# Shaping an antibody Fv against RsfS

The surface covered by this antibody combines a patch of aromatic and aliphatic side chains, spread across strands and helices, with polar loops and charged residues around it. It belongs to the ribosomal silencing factor RsfS from Bacteroidota. All structures and outcomes here came from computation, and none was measured.

Target: MTALSSKNKTTTLEEAIVDGLLEKKGKDAVIMDFSKMQNIAFERFIICSGSSTTQVNAIADAIIDSTITQCKEKPWHTEGRNNAEWILLDYGNIVVHIFLPEKREFYKLEDLWADAIMKPIEER

Starting Fv: VH: QVQLQQSDAELVKPGASVKISCKASGYTFTKNDIHWAKQKPEQGLEWIGYIDIDSGKTKYNEKFKGKATLTADKSSSTAYMQLNSLTSEDSAVYFCKRDTTGHWGQGTTLTVSS VL: DIQMTQSPASLSVSVGETVTITCRASENIDIGLAWYQQKQGKSPQLLVYAAYLPLDGVPSRFSGSGSGTQYSLKINSLQSEDFGSYYCQHQDPTPWTFGGGTRLEIK

The two are predicted to dock like this:
Amino acid sequence: MTALSSKNKTTTLEEAIVDGLLEKKGKDAVIMDFSKMQNIAFERFIICSGSSTTQVNAIADAIIDSTITQCKEKPWHTEGRNNAEWILLDYGNIVVHIFLPEKREFYKLEDLWADAIMKPIEER
Amino acid sequence: QVQLQQSDAELVKPGASVKISCKASGYTFTKNDIHWAKQKPEQGLEWIGYIDIDSGKTKYNEKFKGKATLTADKSSSTAYMQLNSLTSEDSAVYFCKRDTTGHWGQGTTLTVSS
Amino acid sequence: DIQMTQSPASLSVSVGETVTITCRASENIDIGLAWYQQKQGKSPQLLVYAAYLPLDGVPSRFSGSGSGTQYSLKINSLQSEDFGSYYCQHQDPTPWTFGGGTRLEIK
């Protein structure tokens, strides 16, 4: 196999999600990797925070636009858009969670799957 | 691993008080609230209240104000629920629970019998 | 306080059948709903979180759906280990309230 394309033109779903959330200033973004765990329906969560319901919605829109543009992927399911205190975008193997900070602290998804591998996302 | 170990079953007389314990291990005890719930046979679950372990602040379901008192001991990583003025209506299984999404204790059966 | 109306109260079904259990909230609780399975003599076990997310080890035949005030738990192709009681719970704000429960029995 020739090495990956010298230009790396194909964007992965994960990369497109990260691009979208960073475009709209998603904060405290992390990837939870479940790939080492058995009998779990998802491979990864991508979790970030927005400071207002307006920003939470904007982050969701940016992610969806990015995944359509770069990967021709759209979520299989979207939940929580009306209140925008917690929005869930389900892409099948990746589930995106966008929270108001107080809701993120309340639900503590990071604690629920304590055995997942946590990978912080650097801001740009 | 997270565990909540509750005290053993109790058989008590009407009018007495009982104090049920819930010992936490496998996490930093002060980082999560402890909630308590009641379940009678063939009846649903009822939320009793919670205690914020760090601050000691409590919130109770109105139905259980005056009946239940929630406390905690940070040094032993143990939460407590005291039930007062027991009647046969207080006979149930009582559970502690870590936070909104966390683990449940195994339950403590309380039998109030004359 | 938010009231959770769960139905049916009981079901008698055979292995291999598909079951739907429903919960209605008295007001909008968004995706803040959990489903629990409880075996006799055991503590409740979280099955589905955020109305939709199955927990670690939950078989794919279980699925949650709904938002706002209407929620469902669907169990496709029931297995013998699925019999027991099921409860929905709203999680935010307190006080928490639970649905009245659904007892799922083998026919």

Residues are numbered sequentially along each chain. Antibody residues carry a VH or VL label, and each design made one substitution in the running best, initially the starting Fv.

## VL Gly32Arg

VL Gly32, in CDR-L1, only grazed target Tyr107. Arginine here was predicted to diminish binding. The design had no reliable pose, so the cause is uncertain, but a long side chain may not fit where glycine sat.

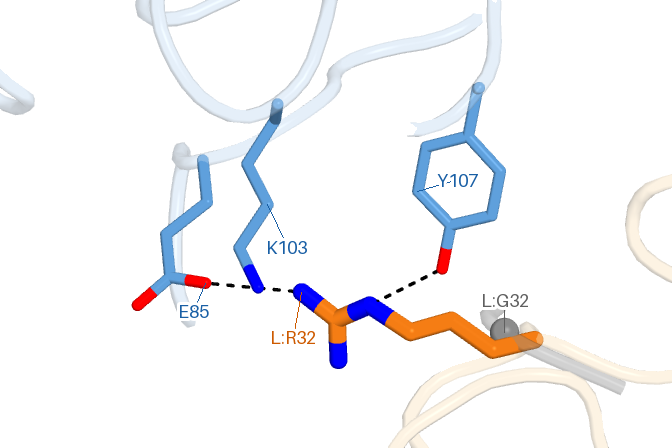
VL Gly32Arg near target Glu85, Lys103 and Tyr107, with the old side chain gray, the new one orange and target residues blue. Throughout, dashed lines are the polar contacts of just the one model drawn; a bond that most other predictions lack is treated as absent in the text.

## VL Tyr49Ser

Framework residue VL Tyr49 lay against target Trp86, Leu109 and Leu112 and hydrogen-bonded to the backbone of Tyr107. With serine, the design was far inferior by the score. It could not be placed confidently on the target; a small polar residue probably offered this hydrophobic patch too little.

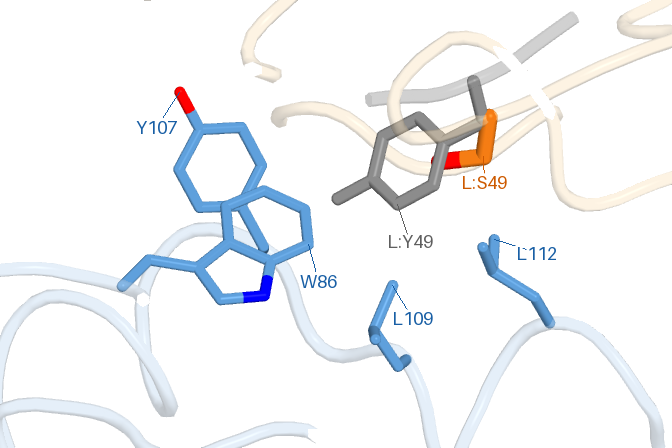
VL Tyr49Ser with target Trp86, Tyr107, Leu109 and Leu112.

## VL Asp92Gly

In CDR-L3, VL Asp92 formed a salt bridge with target Lys103 and touched Phe106 and Tyr107. Removing its side chain diminished predicted binding. No dependable pose emerged, although glycine necessarily gives up the charge and may also have loosened the loop.

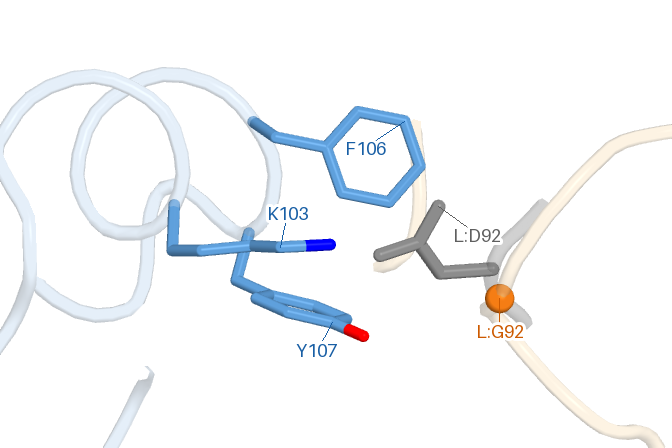
VL Asp92Gly with target Lys103, Phe106 and Tyr107.

## VL Tyr52Arg

VL Tyr52, in CDR-L2, rested on target His77, Leu88 and Asp90, hydrogen-bonding to the last. Arginine was predicted to boost binding, and this design became the running best.

The new side chain kept the Leu88 contact, hydrogen-bonded to target His77 and formed a salt bridge with Glu79. A long, positive residue plausibly suited this acidic stretch of strand. Elsewhere, VL Ser67 gained a hydrogen bond to target Glu79 and VL Asp56 reached Met37 and Trp113, while VL Tyr49 left Trp86.

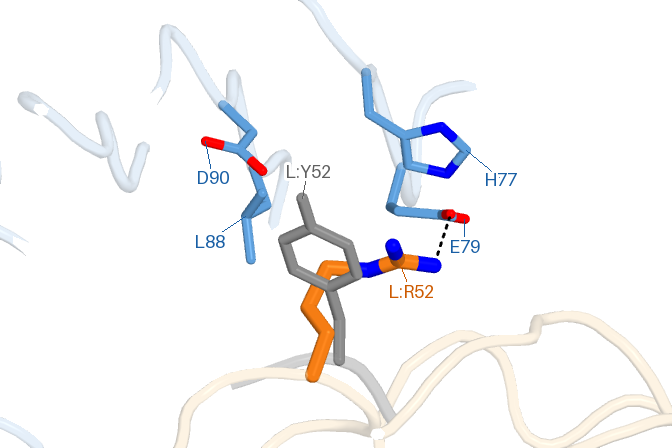
VL Tyr52Arg with target His77, Glu79, Leu88 and Asp90.

## VL Asp56Leu

VL Asp56, also in CDR-L2, now touched target Met37 and Trp113. The leucine version was inferior by the score.

Leucine met target Ile40 instead. The salt bridge between VH Asp99 and target Lys108 disappeared, as did two hydrogen bonds to the backbone of target Tyr107. Despite its hydrophobic neighbours, leucine seems to have shifted the fit unfavourably.

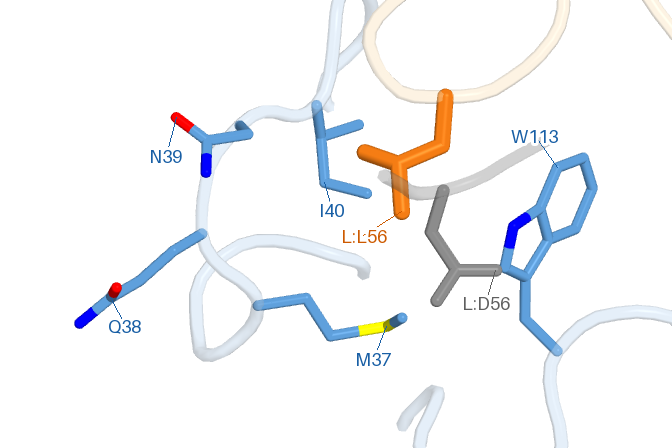
VL Asp56Leu with target Met37, Gln38, Asn39, Ile40 and Trp113.

## VL Asp30Glu

In CDR-L1, VL Asp30 made only glancing contact with target Gly80, Asn83 and Trp86. Lengthening it to glutamate boosted predicted binding, and the substitution was carried forward alongside VL Arg52.

Glutamate settled against target Gly80 and Asn83 and hydrogen-bonded to the Asn83 backbone. The extra methylene probably brought the same charge within reach of that loop, although the VL Ser67 hydrogen bond was lost.

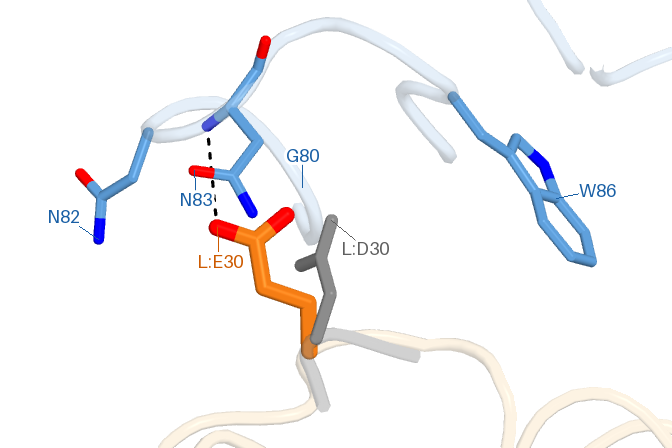
VL Asp30Glu with target Gly80, Asn82, Asn83 and Trp86.

## VL Ile31His

Next door, VL Ile31 packed against target Glu79, Gly80 and Trp86. Histidine was predicted to diminish binding sharply. The pose was too uncertain to interpret, but a flat, polar ring may be a poor replacement for a branched hydrocarbon beside tryptophan.

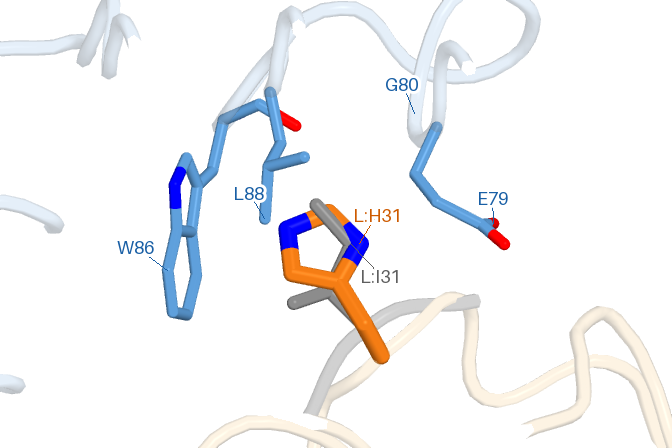
VL Ile31His with target Glu79, Gly80, Trp86 and Leu88.

## VL Asp92Tyr

VL Asp92 still paired with target Lys103 and touched Phe106 and Tyr107, but it also sat near the like-charged Glu85. Tyrosine left the score essentially unchanged, so aspartate stayed.

The ring lay against target Lys103, Phe106 and Tyr107. That packing, with relief from the repulsion, may have offset the missing salt bridge.

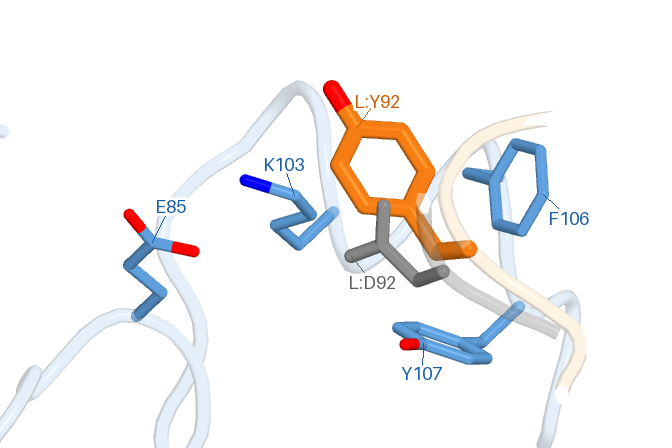
VL Asp92Tyr with target Glu85, Lys103, Phe106 and Tyr107.

## VL Tyr49Val

At this stage, VL Tyr49 touched target Tyr107, Leu109, Leu112 and Trp113 and retained its backbone hydrogen bond to Tyr107. The valine design was superior by the score and became the running best, keeping VL Glu30 and VL Arg52.

Valine touched only target Leu112. However, VH Thr101 now hydrogen-bonded to the Tyr107 backbone, VH Thr100 packed against Tyr107, and VL Glu30 gained a hydrogen bond to target Asn82. VH Asp99 lost its salt bridge. A smaller residue may have let CDR-H3 settle in while preserving hydrophobic character that serine lacked, though serine was tried in an earlier background.

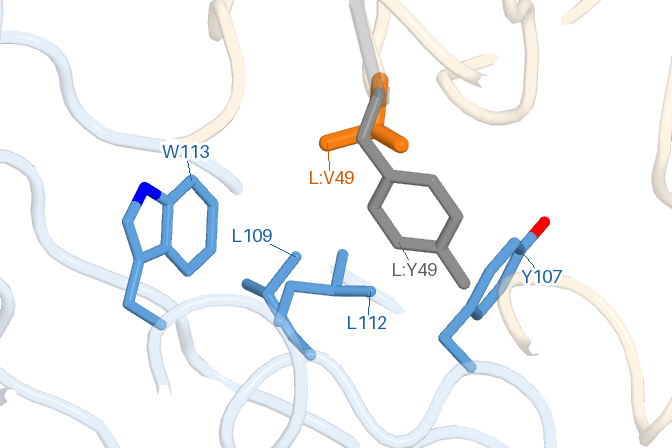
VL Tyr49Val with target Tyr107, Leu109, Leu112 and Trp113.

## VL Asp92Phe

In the new running best, VL Asp92 bridged to target Lys103, touched Phe106 and remained near Glu85. Predicted binding was greatly diminished by phenylalanine.

The ring contacted target Lys103, Phe106 and Tyr107 but could not form a salt bridge, and VL Glu30 lost its hydrogen bond to target Asn82. Aromatic packing apparently could not replace the charge pair in this background.

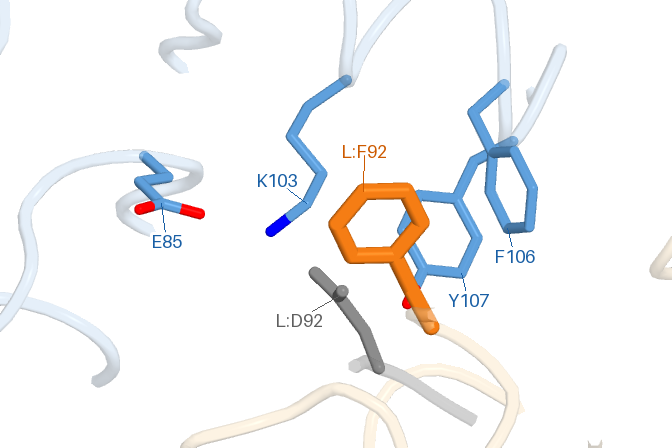
VL Asp92Phe with target Glu85, Lys103, Phe106 and Tyr107.

## VL Ile31His again

VL Ile31 now sat against target Glu79, Trp86 and Leu88. Histidine once more proved far inferior by the score.

It touched the same residues, but VL Glu30 lost contact with target Asn82, and VL Leu55 with Leu112. Both histidine results suggest that shape and hydrophobicity mattered here beyond simply making contact.

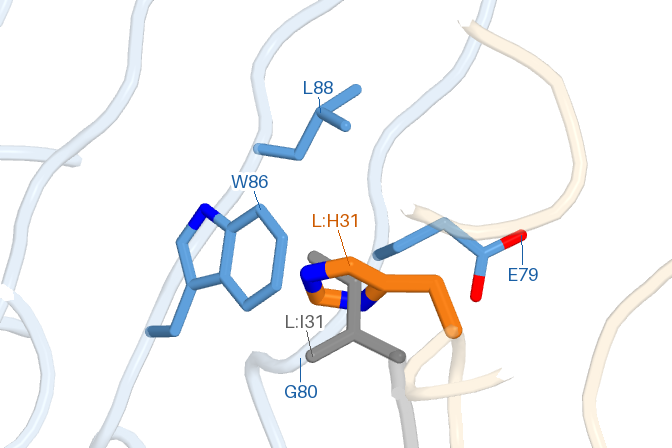
VL Ile31His with target Glu79, Gly80, Trp86 and Leu88.

## VL Leu55Gly

From CDR-L2, VL Leu55 packed against target Leu112. Glycine was predicted to diminish binding.

It merely brushed target Trp113. VL Leu46 picked up Leu112 and VL Val49 reached target Leu109, but these contacts apparently did not make up for the missing leucine.

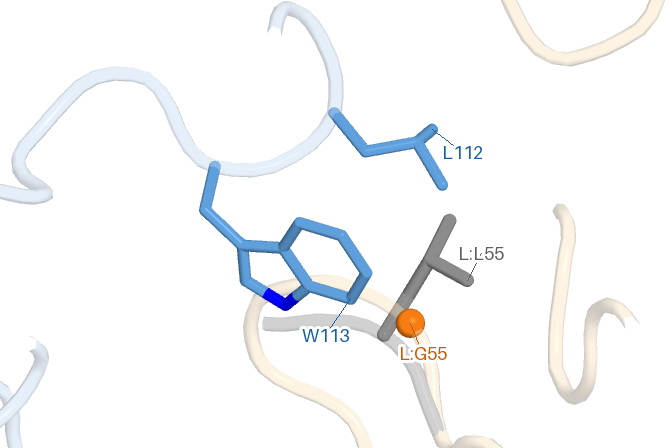
VL Leu55Gly with target Leu112 and Trp113.

## VL Asp92Tyr again

Tyrosine was tried anew at VL Asp92, which still held target Lys103 and touched Phe106. This time the design was far inferior by the score.

The ring touched target Lys103 and Phe106 but missed Tyr107. VL Glu30 also lost target Asn82, and VL Ile31 lost Leu88. The backgrounds of the two tyrosine designs differed only by VL Tyr49Val, suggesting that this substitution had left the interface less tolerant of a ring at VL position 92.

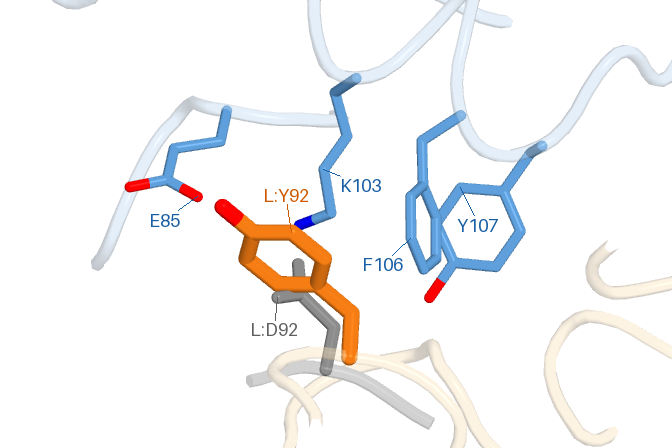
VL Asp92Tyr with target Glu85, Lys103, Phe106 and Tyr107.

## VH Lys31Tyr

VH Lys31, in CDR-H1, hardly reached target Lys108. Swapping it for tyrosine diminished predicted binding. Tyrosine was just as peripheral, so the contacts do not explain the result.

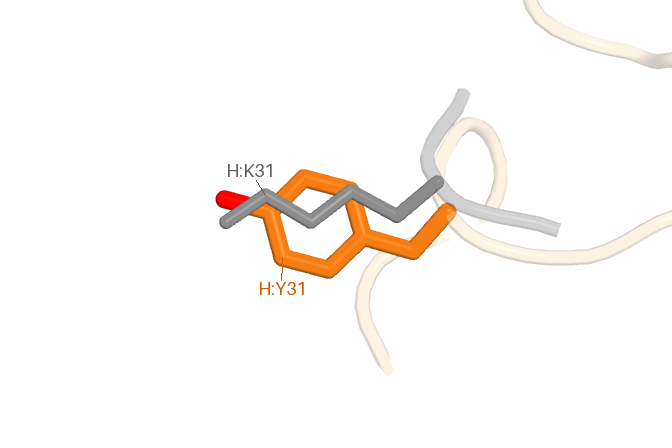
VH Lys31Tyr, with no target residue close enough to be drawn.

## VL Glu30Val

VL Glu30 lay along target Gly80, Asn82 and Asn83, hydrogen-bonding to Asn82 and the Asn83 backbone. A large drop in binding was predicted for valine.

Only the Asn83 contact survived, and VH Thr100 and VH Thr101 lost their hydrogen bonds to the target backbone. Together with the aspartate result, this suggests that the position needed both reach and a hydrogen-bond acceptor.

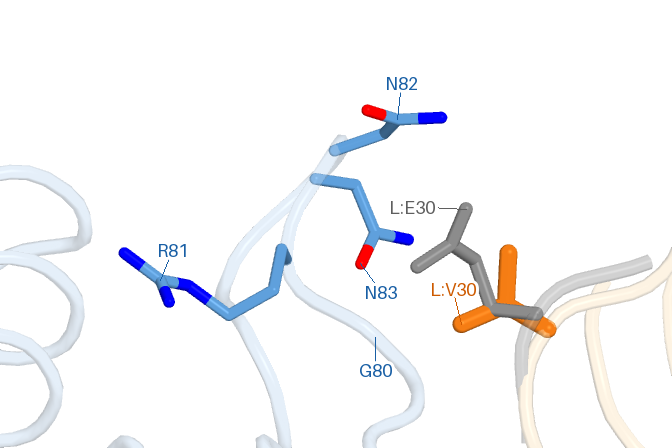
VL Glu30Val with target Gly80, Arg81, Asn82 and Asn83.

## VL Arg52Lys

VL Arg52 hydrogen-bonded to target His77 and paired with Glu79. By the score, lysine was inferior.

It only skimmed target His77, Glu79 and Asp90. Positive charge alone seems insufficient; arginine's longer reach and broad guanidinium group probably let it engage two partners at once.

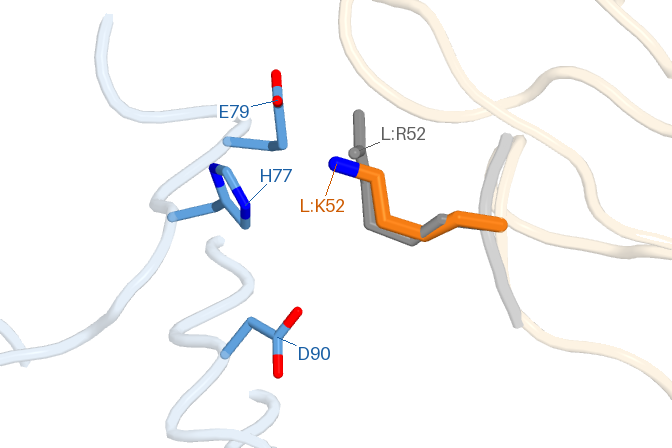
VL Arg52Lys with target His77, Glu79 and Asp90.

## VH Thr101Leu

In CDR-H3, VH Thr101 touched target Leu112 and hydrogen-bonded to the Tyr107 backbone. Leucine made little difference to predicted binding, and threonine was retained.

Leucine packed against target Lys108, Asp111 and Leu112, and VH Asp99 regained its salt bridge. Those gains may have balanced the loss of hydrogen bonds from threonine and from VL Glu30 to target Asn82.

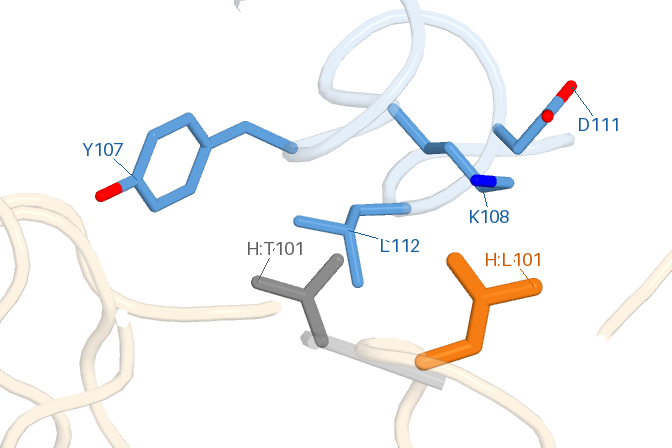
VH Thr101Leu with target Tyr107, Lys108, Asp111 and Leu112.

## The resulting Fv

The best design overall carried VL Asp30Glu, VL Tyr49Val and VL Tyr52Arg. It was far superior to the starting Fv by the score, and its interface was modelled with confidence.

Final Fv: VH: QVQLQQSDAELVKPGASVKISCKASGYTFTKNDIHWAKQKPEQGLEWIGYIDIDSGKTKYNEKFKGKATLTADKSSSTAYMQLNSLTSEDSAVYFCKRDTTGHWGQGTTLTVSS VL: DIQMTQSPASLSVSVGETVTITCRASENIEIGLAWYQQKQGKSPQLLVVAARLPLDGVPSRFSGSGSGTQYSLKINSLQSEDFGSYYCQHQDPTPWTFGGGTRLEIK

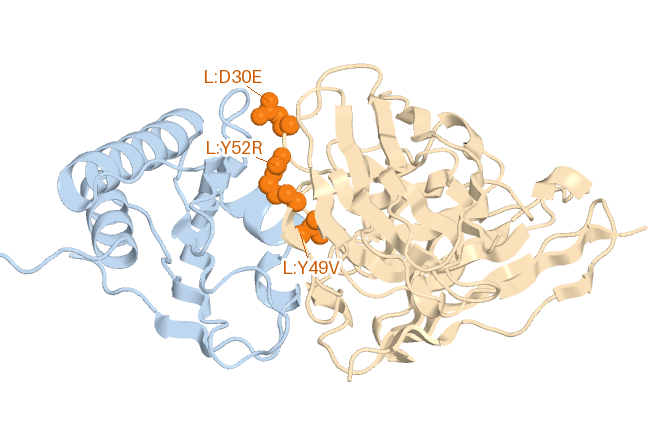
The final complex, with the target pale blue, the Fv pale orange and side chains that differ from the start as orange spheres.

## What RsfS wants from a binder

The predictions favored long polar side chains that reach specific partners: glutamate at VL 30 for the target's Asn82–Asn83 loop, and arginine at VL 52 for His77 and Glu79. Aspartate at VL 92, paired with target Lys103, was the most dependable choice there.

On the hydrophobic patch, they favored aliphatic residues: VL Ile31 against target Trp86 and Leu88, and VL Val49 and VL Leu55 against Leu112. In the final model, VH Thr100 and VH Thr101 bonded to the backbone of target Phe106 and Tyr107, although leucine served about equally well at VH 101.

The predictions argued against serine at VL 49, histidine at VL 31, valine at VL 30, lysine at VL 52, and glycine at VL 55 or 92. Aromatic rings at VL 92 fared badly once VL Val49 was present. VL Gly32, VL Asp56 and VH Lys31 were each preferred to the one alternative tried.